Researcher: A phenylalanine on a strand marks this site on the LexA repressor from Acidobacteriota, and the binder is a nanobody.

The target is: MRLNERQQSIYNKLKEILEKGAPIPTVAELGQMFGITQQAMSKNLKALEKAELIVRDPNKRRSIELVEPPPQAVRIPLLGRIAAGQPLEPVESQRYVEVPANQVPRGQVYALEVQGQSMIEDGILNGDIVIIRRQTMAFNGQTVVAVVNDEATLKRYYHEGDRIRLQPANATLSPIYASPEDAFEIRGVVYALYRRFEEANPSGHATEAEQEATD

The starting design is: EVQLVESGGGVVQPGGSLRLSCAASGFTVSISSMYWYRQAAGIERELIASIMFWGAIKYVDSVKGRFTISRDNSENTMYLQMNSLRAEDTGLYYCAKIYESSDLREWLYSTRLYWGQGTLVTVSS

Modelled complex:
């Protein structure tokens, strides 16, 4: 795992770009940043791959990812609230849920706060945080985040030939059906549930997963 | 990056046939919901056919029985076979797909569609 000075500089620049959340550079863009050809940059990136410092898919543009030891905890963005029968409600940027790194699947993952009772028989309660793997497909029986004609819902997914049944886990509620005429999208599959129970807390207000620091 | 390129339009007599192609890149057609729209002069684009990621197909009444949507996994291409064409089928035909982004927030809240450039179909005697 010995890198030359150029390879180390490239790796450090990749860390800077990716940790800031900037767009993933192409090989050509990286070459321009370092004043070398795309071919020369590709050779340096192959060295970084061989050293197990990055991974990439050579068949996809902008696929470079860092190979880092998993952090003890990772921050999953809390992107919104989901209440049946309404559009997804955005939340302020910079809200996060921290979870142990070994409990997060690979791929893009986000969180939503649940509002409502449609999944109570599966143990998902109002106020819960659901951890969602970004997916556009699901298997029967999985709990999905779906949008039907701009209305968000959290339901069990069943494919029934020419339609989709979105089944609540609440015997008092009726399923939602989607057909090809509907604007139907899967926004992910629920991977995990995060719920905090209140503890003794000497400092009052604030939901502690938030960045509610007063200046 | 998602790209959609329509082709196969042209001039045809009433009762004739055309097959439109929608060549896709940046995603896999066979596991995506995709749509055909058409736009006659002076009218907004209208949805005419859908194929859902699970394979279900729907047509609007005006084309049902005459148009057939299909996908070819090996070419990553969606097709629209148009038979028994009528003058009212004249227009610009677009394929469409729900917008996708590597940015989670943008993807989650976007309502946009990716569109191709369109291919013109003219049905005239």
């Amino acid at each position: 795992m010995r890198l030359n000075e150029r390879q180390q500089s490239i790796y450090n620049k990749l860390k800077e770009i990716l940790e800031k959340g900037a767009p993933i550079p192409t090989v050509a863009e990286l070459g321009q940043m370092f004043g070398i050809t795309q071919q020369a940059m590709s050779k340096n990136l192959k060295a970084l791959e061989k050293a197990e410092l990055i991974v990439r898919d050579p068949n996809k543009r902008r696929s470079i990812e860092l190979v880092e030891p998993p952090p003890q905890a990772v921050r999953i963005p809390l992107l919104g609230r989901i209440a049946a029968g309404q559009p997804l409600e955005p939340v302020e940027s910079q809200r996060y849920v921290e979870v142990p790194a070994n409990q997060v699947p690979r791929g893009q993952v986000y969180a939503l706060e649940v509002q409502g009772q449609s999944m109570i028989e599966d143990g998902i309660l109002n106020g819960d945080i659901v951890i969602i793997r970004r997916q556009t497909m699901a298997f029967n029986g999985q709990t999905v985040v779906a949008v039907v004609n701009d209305e968000a819902t959290l339901k069990r997914y069943y494919h029934e030939g020419d339609r989709i049944r979105l089944q609540p886990a609440n015997a008092t509620l009726s399923p939602i059906y989607a057909s090809p005429e509907d604007a139907f999208e899967i926004r992910g599959v629920v991977y995990a549930l995060y719920r905090r129970f209140e503890e003794a807390n000497p400092s009052g207000h604030a939901t502690e997963a938030e960045q509610e620091a007063t200046d | 990056e998602v790209q959609l390129v329509e082709s196969g339009g042209g001039v045809v007599q009433p009762g004739g046939s055309l097959r439109l192609s929608c060549a896709a890149s940046g995603f896999t057609v066979s596991i995506s919901s995709m749509y055909w729209y058409r736009q006659a002069a002076g009218i907004e684009r209208e949805l005419i056919a859908s194929i859902m990621f699970w394979g279900a197909i729907k047509y609007v009444d005006s084309v049902k029985g005459r148009f057939t949507i299909s996908r070819d996994n090996s070419e990553n291409t969606m097709y629209l076979q148009m038979n028994s064409l009528r003058a009212e089928d004249t227009g610009l035909y677009y394929c469409a797909k729900i917008y996708e982004s590597s940015d989670l927030r943008e993807w989650l809240y976007s309502t946009r569609l990716y569109w191709g450039q369109g291919t013109l179909v003219t049905v005239s005697s």

Modeller: All structures and binding effects here are computed, with nothing measured. Numbering runs sequentially along each chain, without an antibody scheme. Changed residues are always the binder's, and the residues they touch are the target's.

Researcher: What about F53S with L104R? Phe53 in CDR2 lies against Met137, Phe184 and Ile186, and Leu104 in CDR3 against Gln108, Tyr110 and Arg134.

Modeller: Predicted affinity falls sharply, and the binder cannot be placed reliably. Serine probably leaves a hydrophobic patch uncovered, while arginine may repel the target's Arg134.

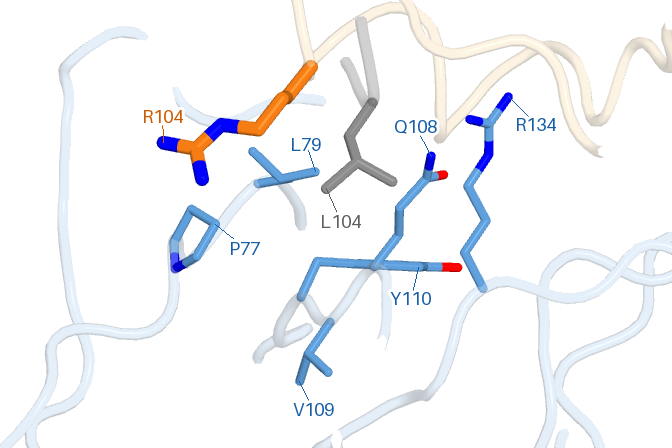
L104R near target Gln108, Tyr110 and Arg134, with the old side chain gray, the new one orange and target residues blue. In every panel, a dashed line is a polar contact in that particular model; the text counts only contacts that most of the models share.

Researcher: And M52I, A56V, I57L and Y109E? In CDR2, Met52 grazes Phe184, Ala56 rests on Pro180 and Ile57 brushes it. Tyr109 in CDR3 covers Leu88, Glu89 and Pro90 and hydrogen-bonds to the Leu79 and Glu89 backbones.

Modeller: This mutant is predicted to bind far worse, with no dependable structure. Glutamate plausibly suits that largely nonpolar loop poorly, though the other changes may contribute.

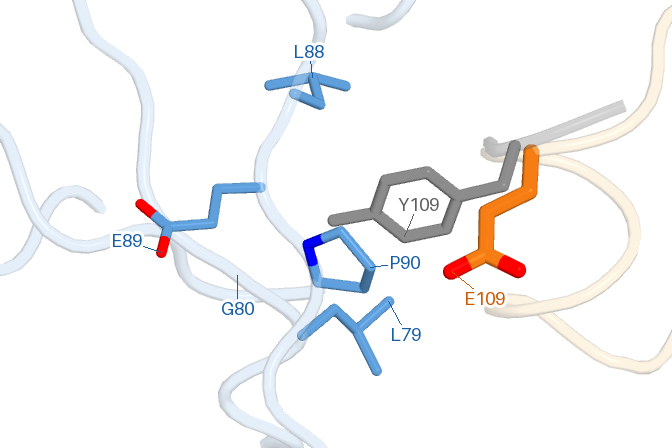
Y109E beside target Leu88, Glu89 and Pro90.

Researcher: M52W and W107Q replace that lightly touching methionine and the CDR3 tryptophan lying against Arg134 and Arg187. What happens?

Modeller: The predicted effect is strongly negative, and the contacts become uncertain. Aromatic rings pair well with arginines, so glutamine may forfeit that attraction. Tryptophan at 52 could also crowd the interface.

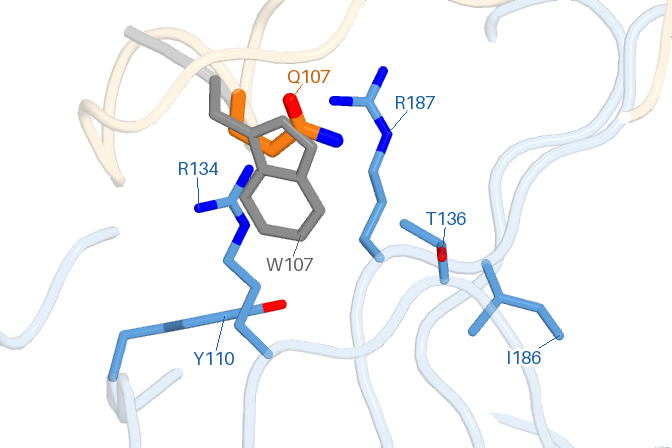
W107Q with target Arg134 and Arg187.

Researcher: How about S101M, S102I, L104I and Y109V, all in CDR3? The serines make backbone hydrogen bonds to Arg134 and Gln108, respectively.

Modeller: Predicted binding is greatly reduced, and no clear arrangement emerges. Valine may be too small to replace the tyrosine ring, but the changes cannot be separated.

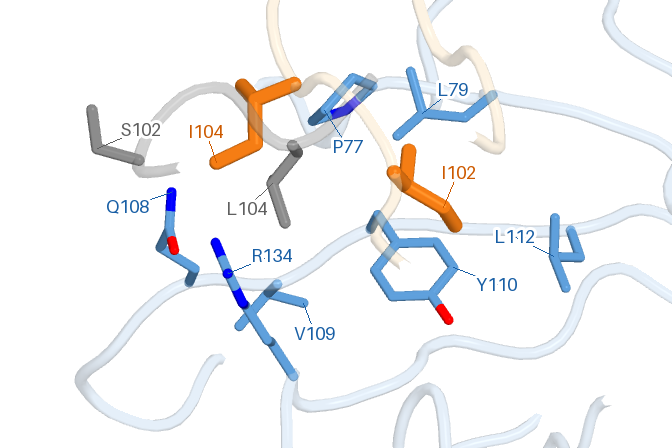
L104I and S102I, overlaid on the earlier pose, near target Gln108, Tyr110 and Arg134.

Researcher: R105V alone? This CDR3 arginine touches Leu79 and Ser93 and hydrogen-bonds to the Val91 backbone.

Modeller: Predicted binding is essentially unchanged, so the start remains the working design. Valine keeps only the Leu79 contact, suggesting that arginine's extra interactions add little overall.

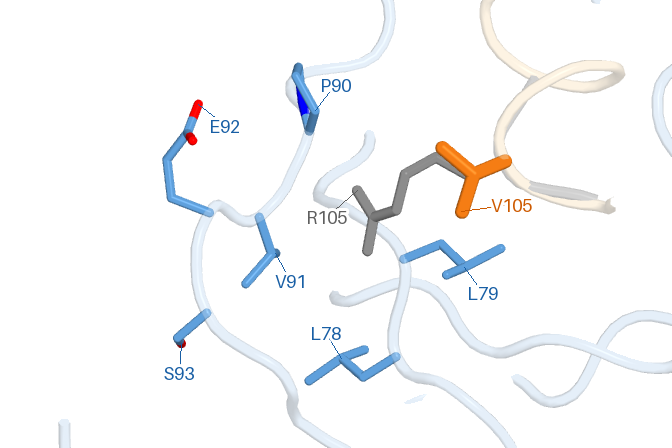
R105V near target Leu79, Val91 and Ser93.

Researcher: Take F53P, L104F, L108F and Y109K. Leu108 in CDR3 nestles among Leu79, Leu88, Tyr110 and Arg187.

Modeller: Predicted affinity falls steeply, leaving no trustworthy pose. Removing the aromatic rings at 53 and 109 could cost packing, while new rings at 104 and 108 may not fit.

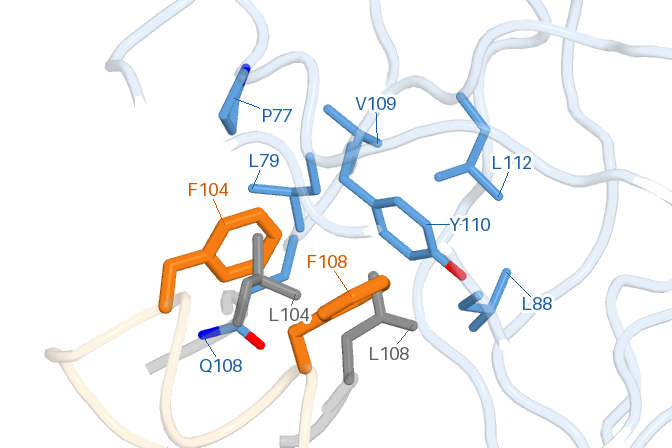
L108F and L104F among target Leu79, Leu88 and Tyr110.

Researcher: What of K58Y with Y109F? Lys58 in CDR2 touches Glu181, and Tyr109 has those two hydrogen bonds.

Modeller: The predicted effect is positive, and this becomes the working design. Tyr58 covers Pro180 and Glu181. Phe109 lacks the hydrogen bonds but contacts Leu79, Leu88, Glu89 and Pro90, so the hydroxyl seems dispensable. Elsewhere, binder Ser50 gains a hydrogen bond to the Pro180 backbone, and binder Arg105 leaves Leu79. Broader packing by either ring could explain the gain.

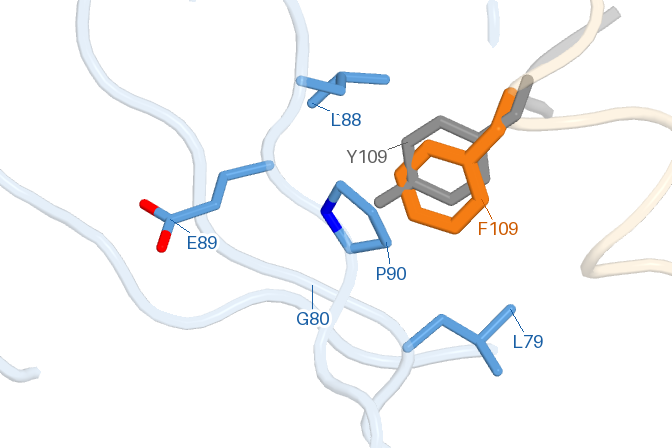
Y109F with target Leu79, Leu88, Glu89 and Pro90.

Researcher: Consider F53L, W54L, I57W and W107E. Trp54 in CDR2 sits against His159, Ile164 and Phe184, and Trp107 now also touches Tyr110.

Modeller: It is predicted to bind far worse than the working design, with its placement unresolved. Losing three aromatic side chains probably weakens both CDR2 and CDR3 packing.

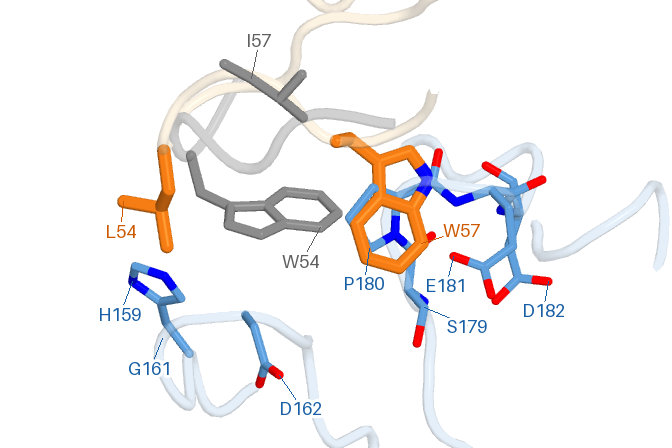
W54L and I57W, overlaid on the earlier pose, near target His159 and Pro180.

Researcher: And W107E with just S33H? Ser33 in CDR1 has no consistent contact.

Modeller: Predicted binding is reduced. His33 meets Phe184, while Glu107 forms a salt bridge with Arg134 and a backbone hydrogen bond to Arg187. However, binder Phe53 loses Ile186, and the backbone bonds from binder Ser101 and Ser102 disappear. The new charge pair apparently cannot offset the losses.

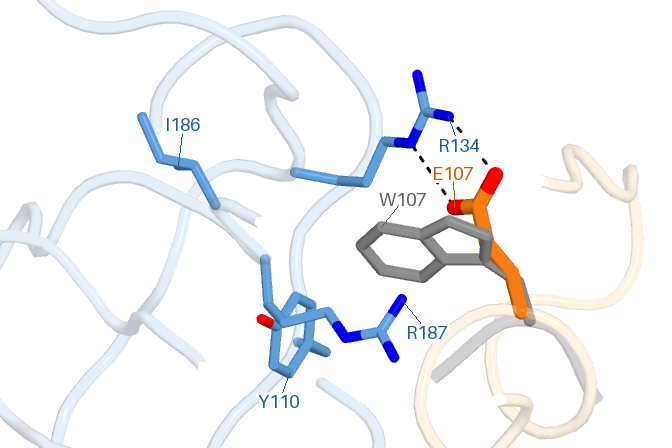
W107E with target Tyr110, Arg134 and Arg187.

Researcher: What about I31D, S32N, Y58K and F109R? In CDR1, Ile31 skims Met137 and Ser32 has no regular partner. The other changes replace the recently added rings.

Modeller: Predicted affinity falls a long way, and the interface is undefined. Charges beside nonpolar surfaces are a plausible cause.

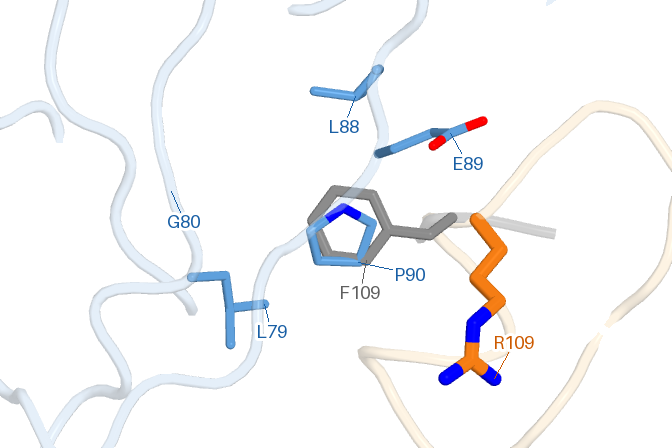
F109R near target Leu79, Leu88 and Glu89.

Researcher: F109D by itself, replacing the ring on Leu79, Leu88, Glu89 and Pro90?

Modeller: That alone has a large negative predicted effect, with no credible pose. Aspartate likely sacrifices hydrophobic packing and may repel the target's Glu89.

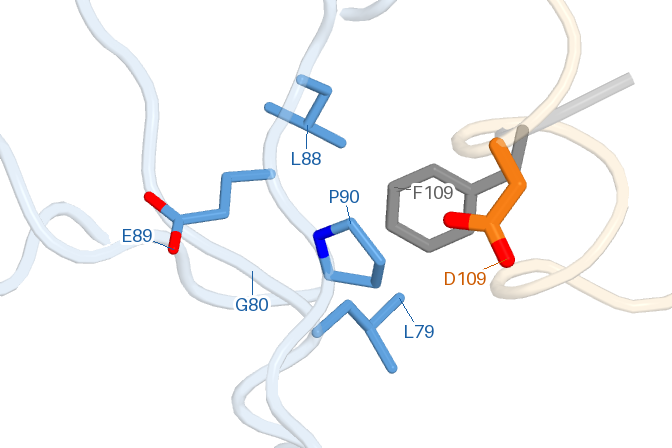
F109D near target Leu88, Glu89 and Pro90.

Researcher: How do E100Q, L104T, W107N and F109W fare? Glu100 in CDR3 only brushes Arg134, while the others pack as before.

Modeller: Predicted binding is much reduced, and the binder shifts. Gln100 makes glancing contacts, Thr104 keeps only Tyr110, Asn107 grazes Arg187, and Trp109 meets Leu88 and Leu112. Binder Arg105 loses its Val91 bond, and binder Leu108 leaves Leu88. Shrinking two side chains while enlarging another probably spoils the fit.

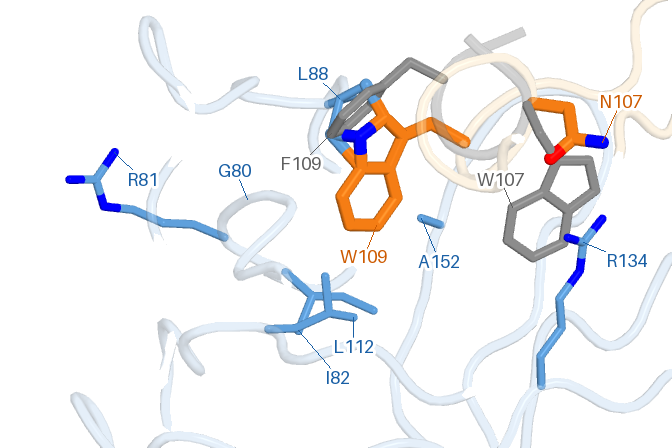
F109W and W107N near target Leu88, Leu112 and Arg134, with the old binder overlaid on the new pose.

Researcher: And I98L, where the CDR3 isoleucine rests against Glu185?

Modeller: Predicted affinity rises, so Leu98 joins the working design. It also touches Glu185, and the contacts do not explain the gain.

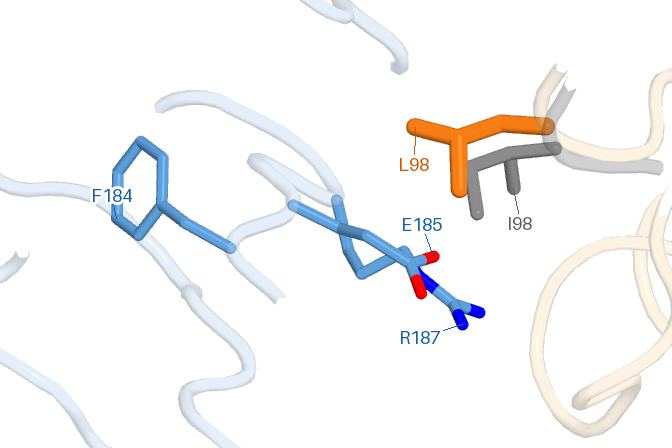
I98L beside target Phe184, Glu185 and Arg187.

Researcher: What about Y58D with W107R? Tyr58 covers Pro180 and Glu181, while Trp107 lies against Tyr110, Arg134 and Arg187, with a backbone hydrogen bond to Arg187.

Modeller: The pair is predicted to bind far worse, with no reliable placement. Both changes trade a ring for a charge beside like charges on the target, so lost packing and repulsion may both contribute.

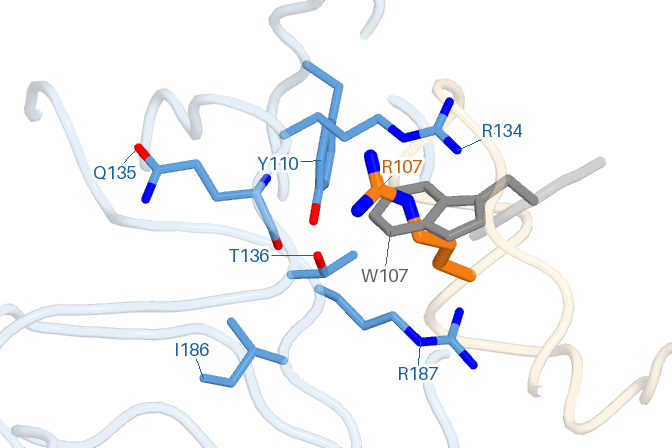
W107R, overlaid on the earlier pose, near target Tyr110, Arg134 and Arg187.

Researcher: Take S33N, Y99E, S102P and L104I. Ser33 and CDR3's Tyr99 lack stable contacts, Ser102 bonds to Gln108, and Leu104 touches Gln108, Tyr110 and Arg134.

Modeller: This mutant is predicted to bind better, and all four changes stay. Asn33 hydrogen-bonds to Glu185 and the Phe184 backbone, and Ile104 adds Leu79 and Val109. Pro102 keeps the backbone bond, Glu99 finds no regular partner, and binder Trp107 loses Tyr110. New bonds, wider packing or a stiffer loop might each help. L104I also appears in an earlier losing mutant, so a group's outcome need not apply to each member.

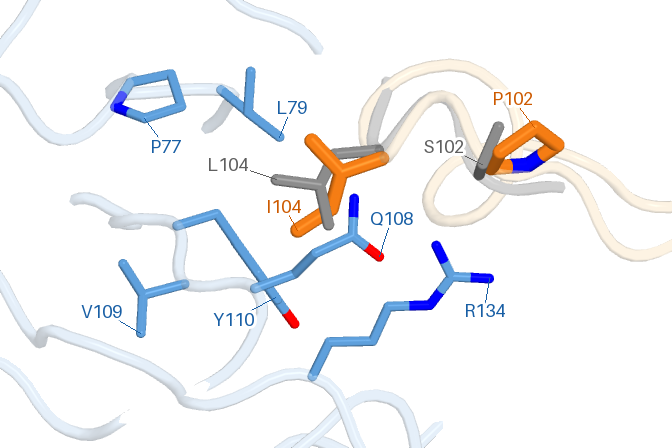
L104I and S102P near target Leu79, Gln108, Val109 and Tyr110.

Researcher: And S50T with R105T? Ser50 in CDR2 hydrogen-bonds to the Pro180 backbone, while Arg105 again touches Leu79 and bonds to the Val91 backbone.

Modeller: Predicted binding is improved, and both changes are kept. Both hydrogen bonds vanish, with Thr50 only skimming Pro180 and Thr105 brushing Leu79. Binder Met52 settles against Phe184, while binder Ile104 leaves Leu79. The methionine's packing may help, but the contacts offer no clear explanation.

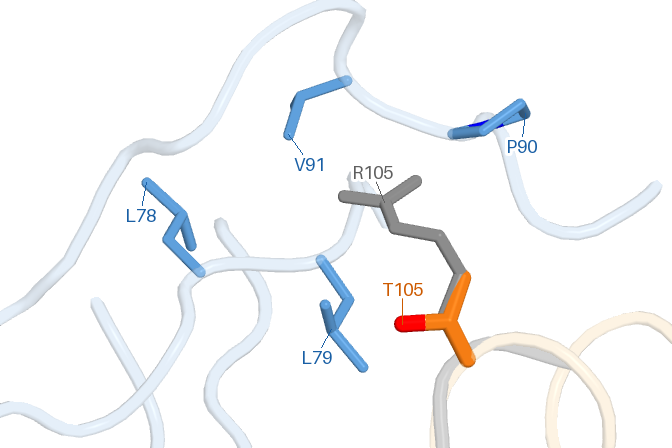
R105T near target Leu79, Pro90 and Val91.

Researcher: Which design comes out best overall?

Modeller: This last one, which is predicted to bind far better than the start, with a confidently modelled interface. It carries S33N, S50T, K58Y, I98L, Y99E, S102P, L104I, R105T and Y109F.

Its sequence is: EVQLVESGGGVVQPGGSLRLSCAASGFTVSISNMYWYRQAAGIERELIATIMFWGAIYYVDSVKGRFTISRDNSENTMYLQMNSLRAEDTGLYYCAKLEESPDITEWLFSTRLYWGQGTLVTVSS

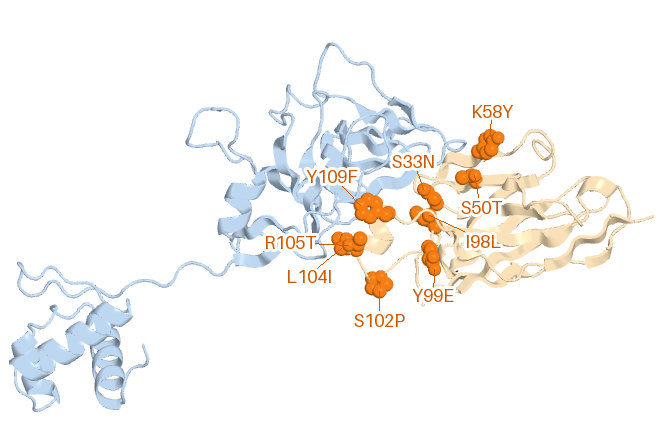
The whole final complex, with the target pale blue, the binder pale orange and side chains that differ from the start as orange spheres.

Researcher: So what does this target want from a binder?

Modeller: The predictions favor aromatic and hydrophobic packing from two loops. In CDR2, that means Phe53 and Trp54 around the target's Phe184, with Tyr58 over its Pro180 and Glu181. In CDR3, it means branched nonpolar side chains at 104 and 108 against target Tyr110, tryptophan at 107 against target Arg134 and Arg187, and a phenylalanine-sized ring at 109 on target Leu79, Leu88 and Pro90.

Around that core, the favored binder has leucine at 98, a hydrogen-bonding asparagine at 33 and backbone bonds from 101 and 102, while 105 tolerates smaller side chains. The predictions argue against putting small or charged residues in place of the binder's rings at 53, 54, 107 and 109, even where a salt bridge forms. That evidence is firmest at 109, the only one of them changed alone.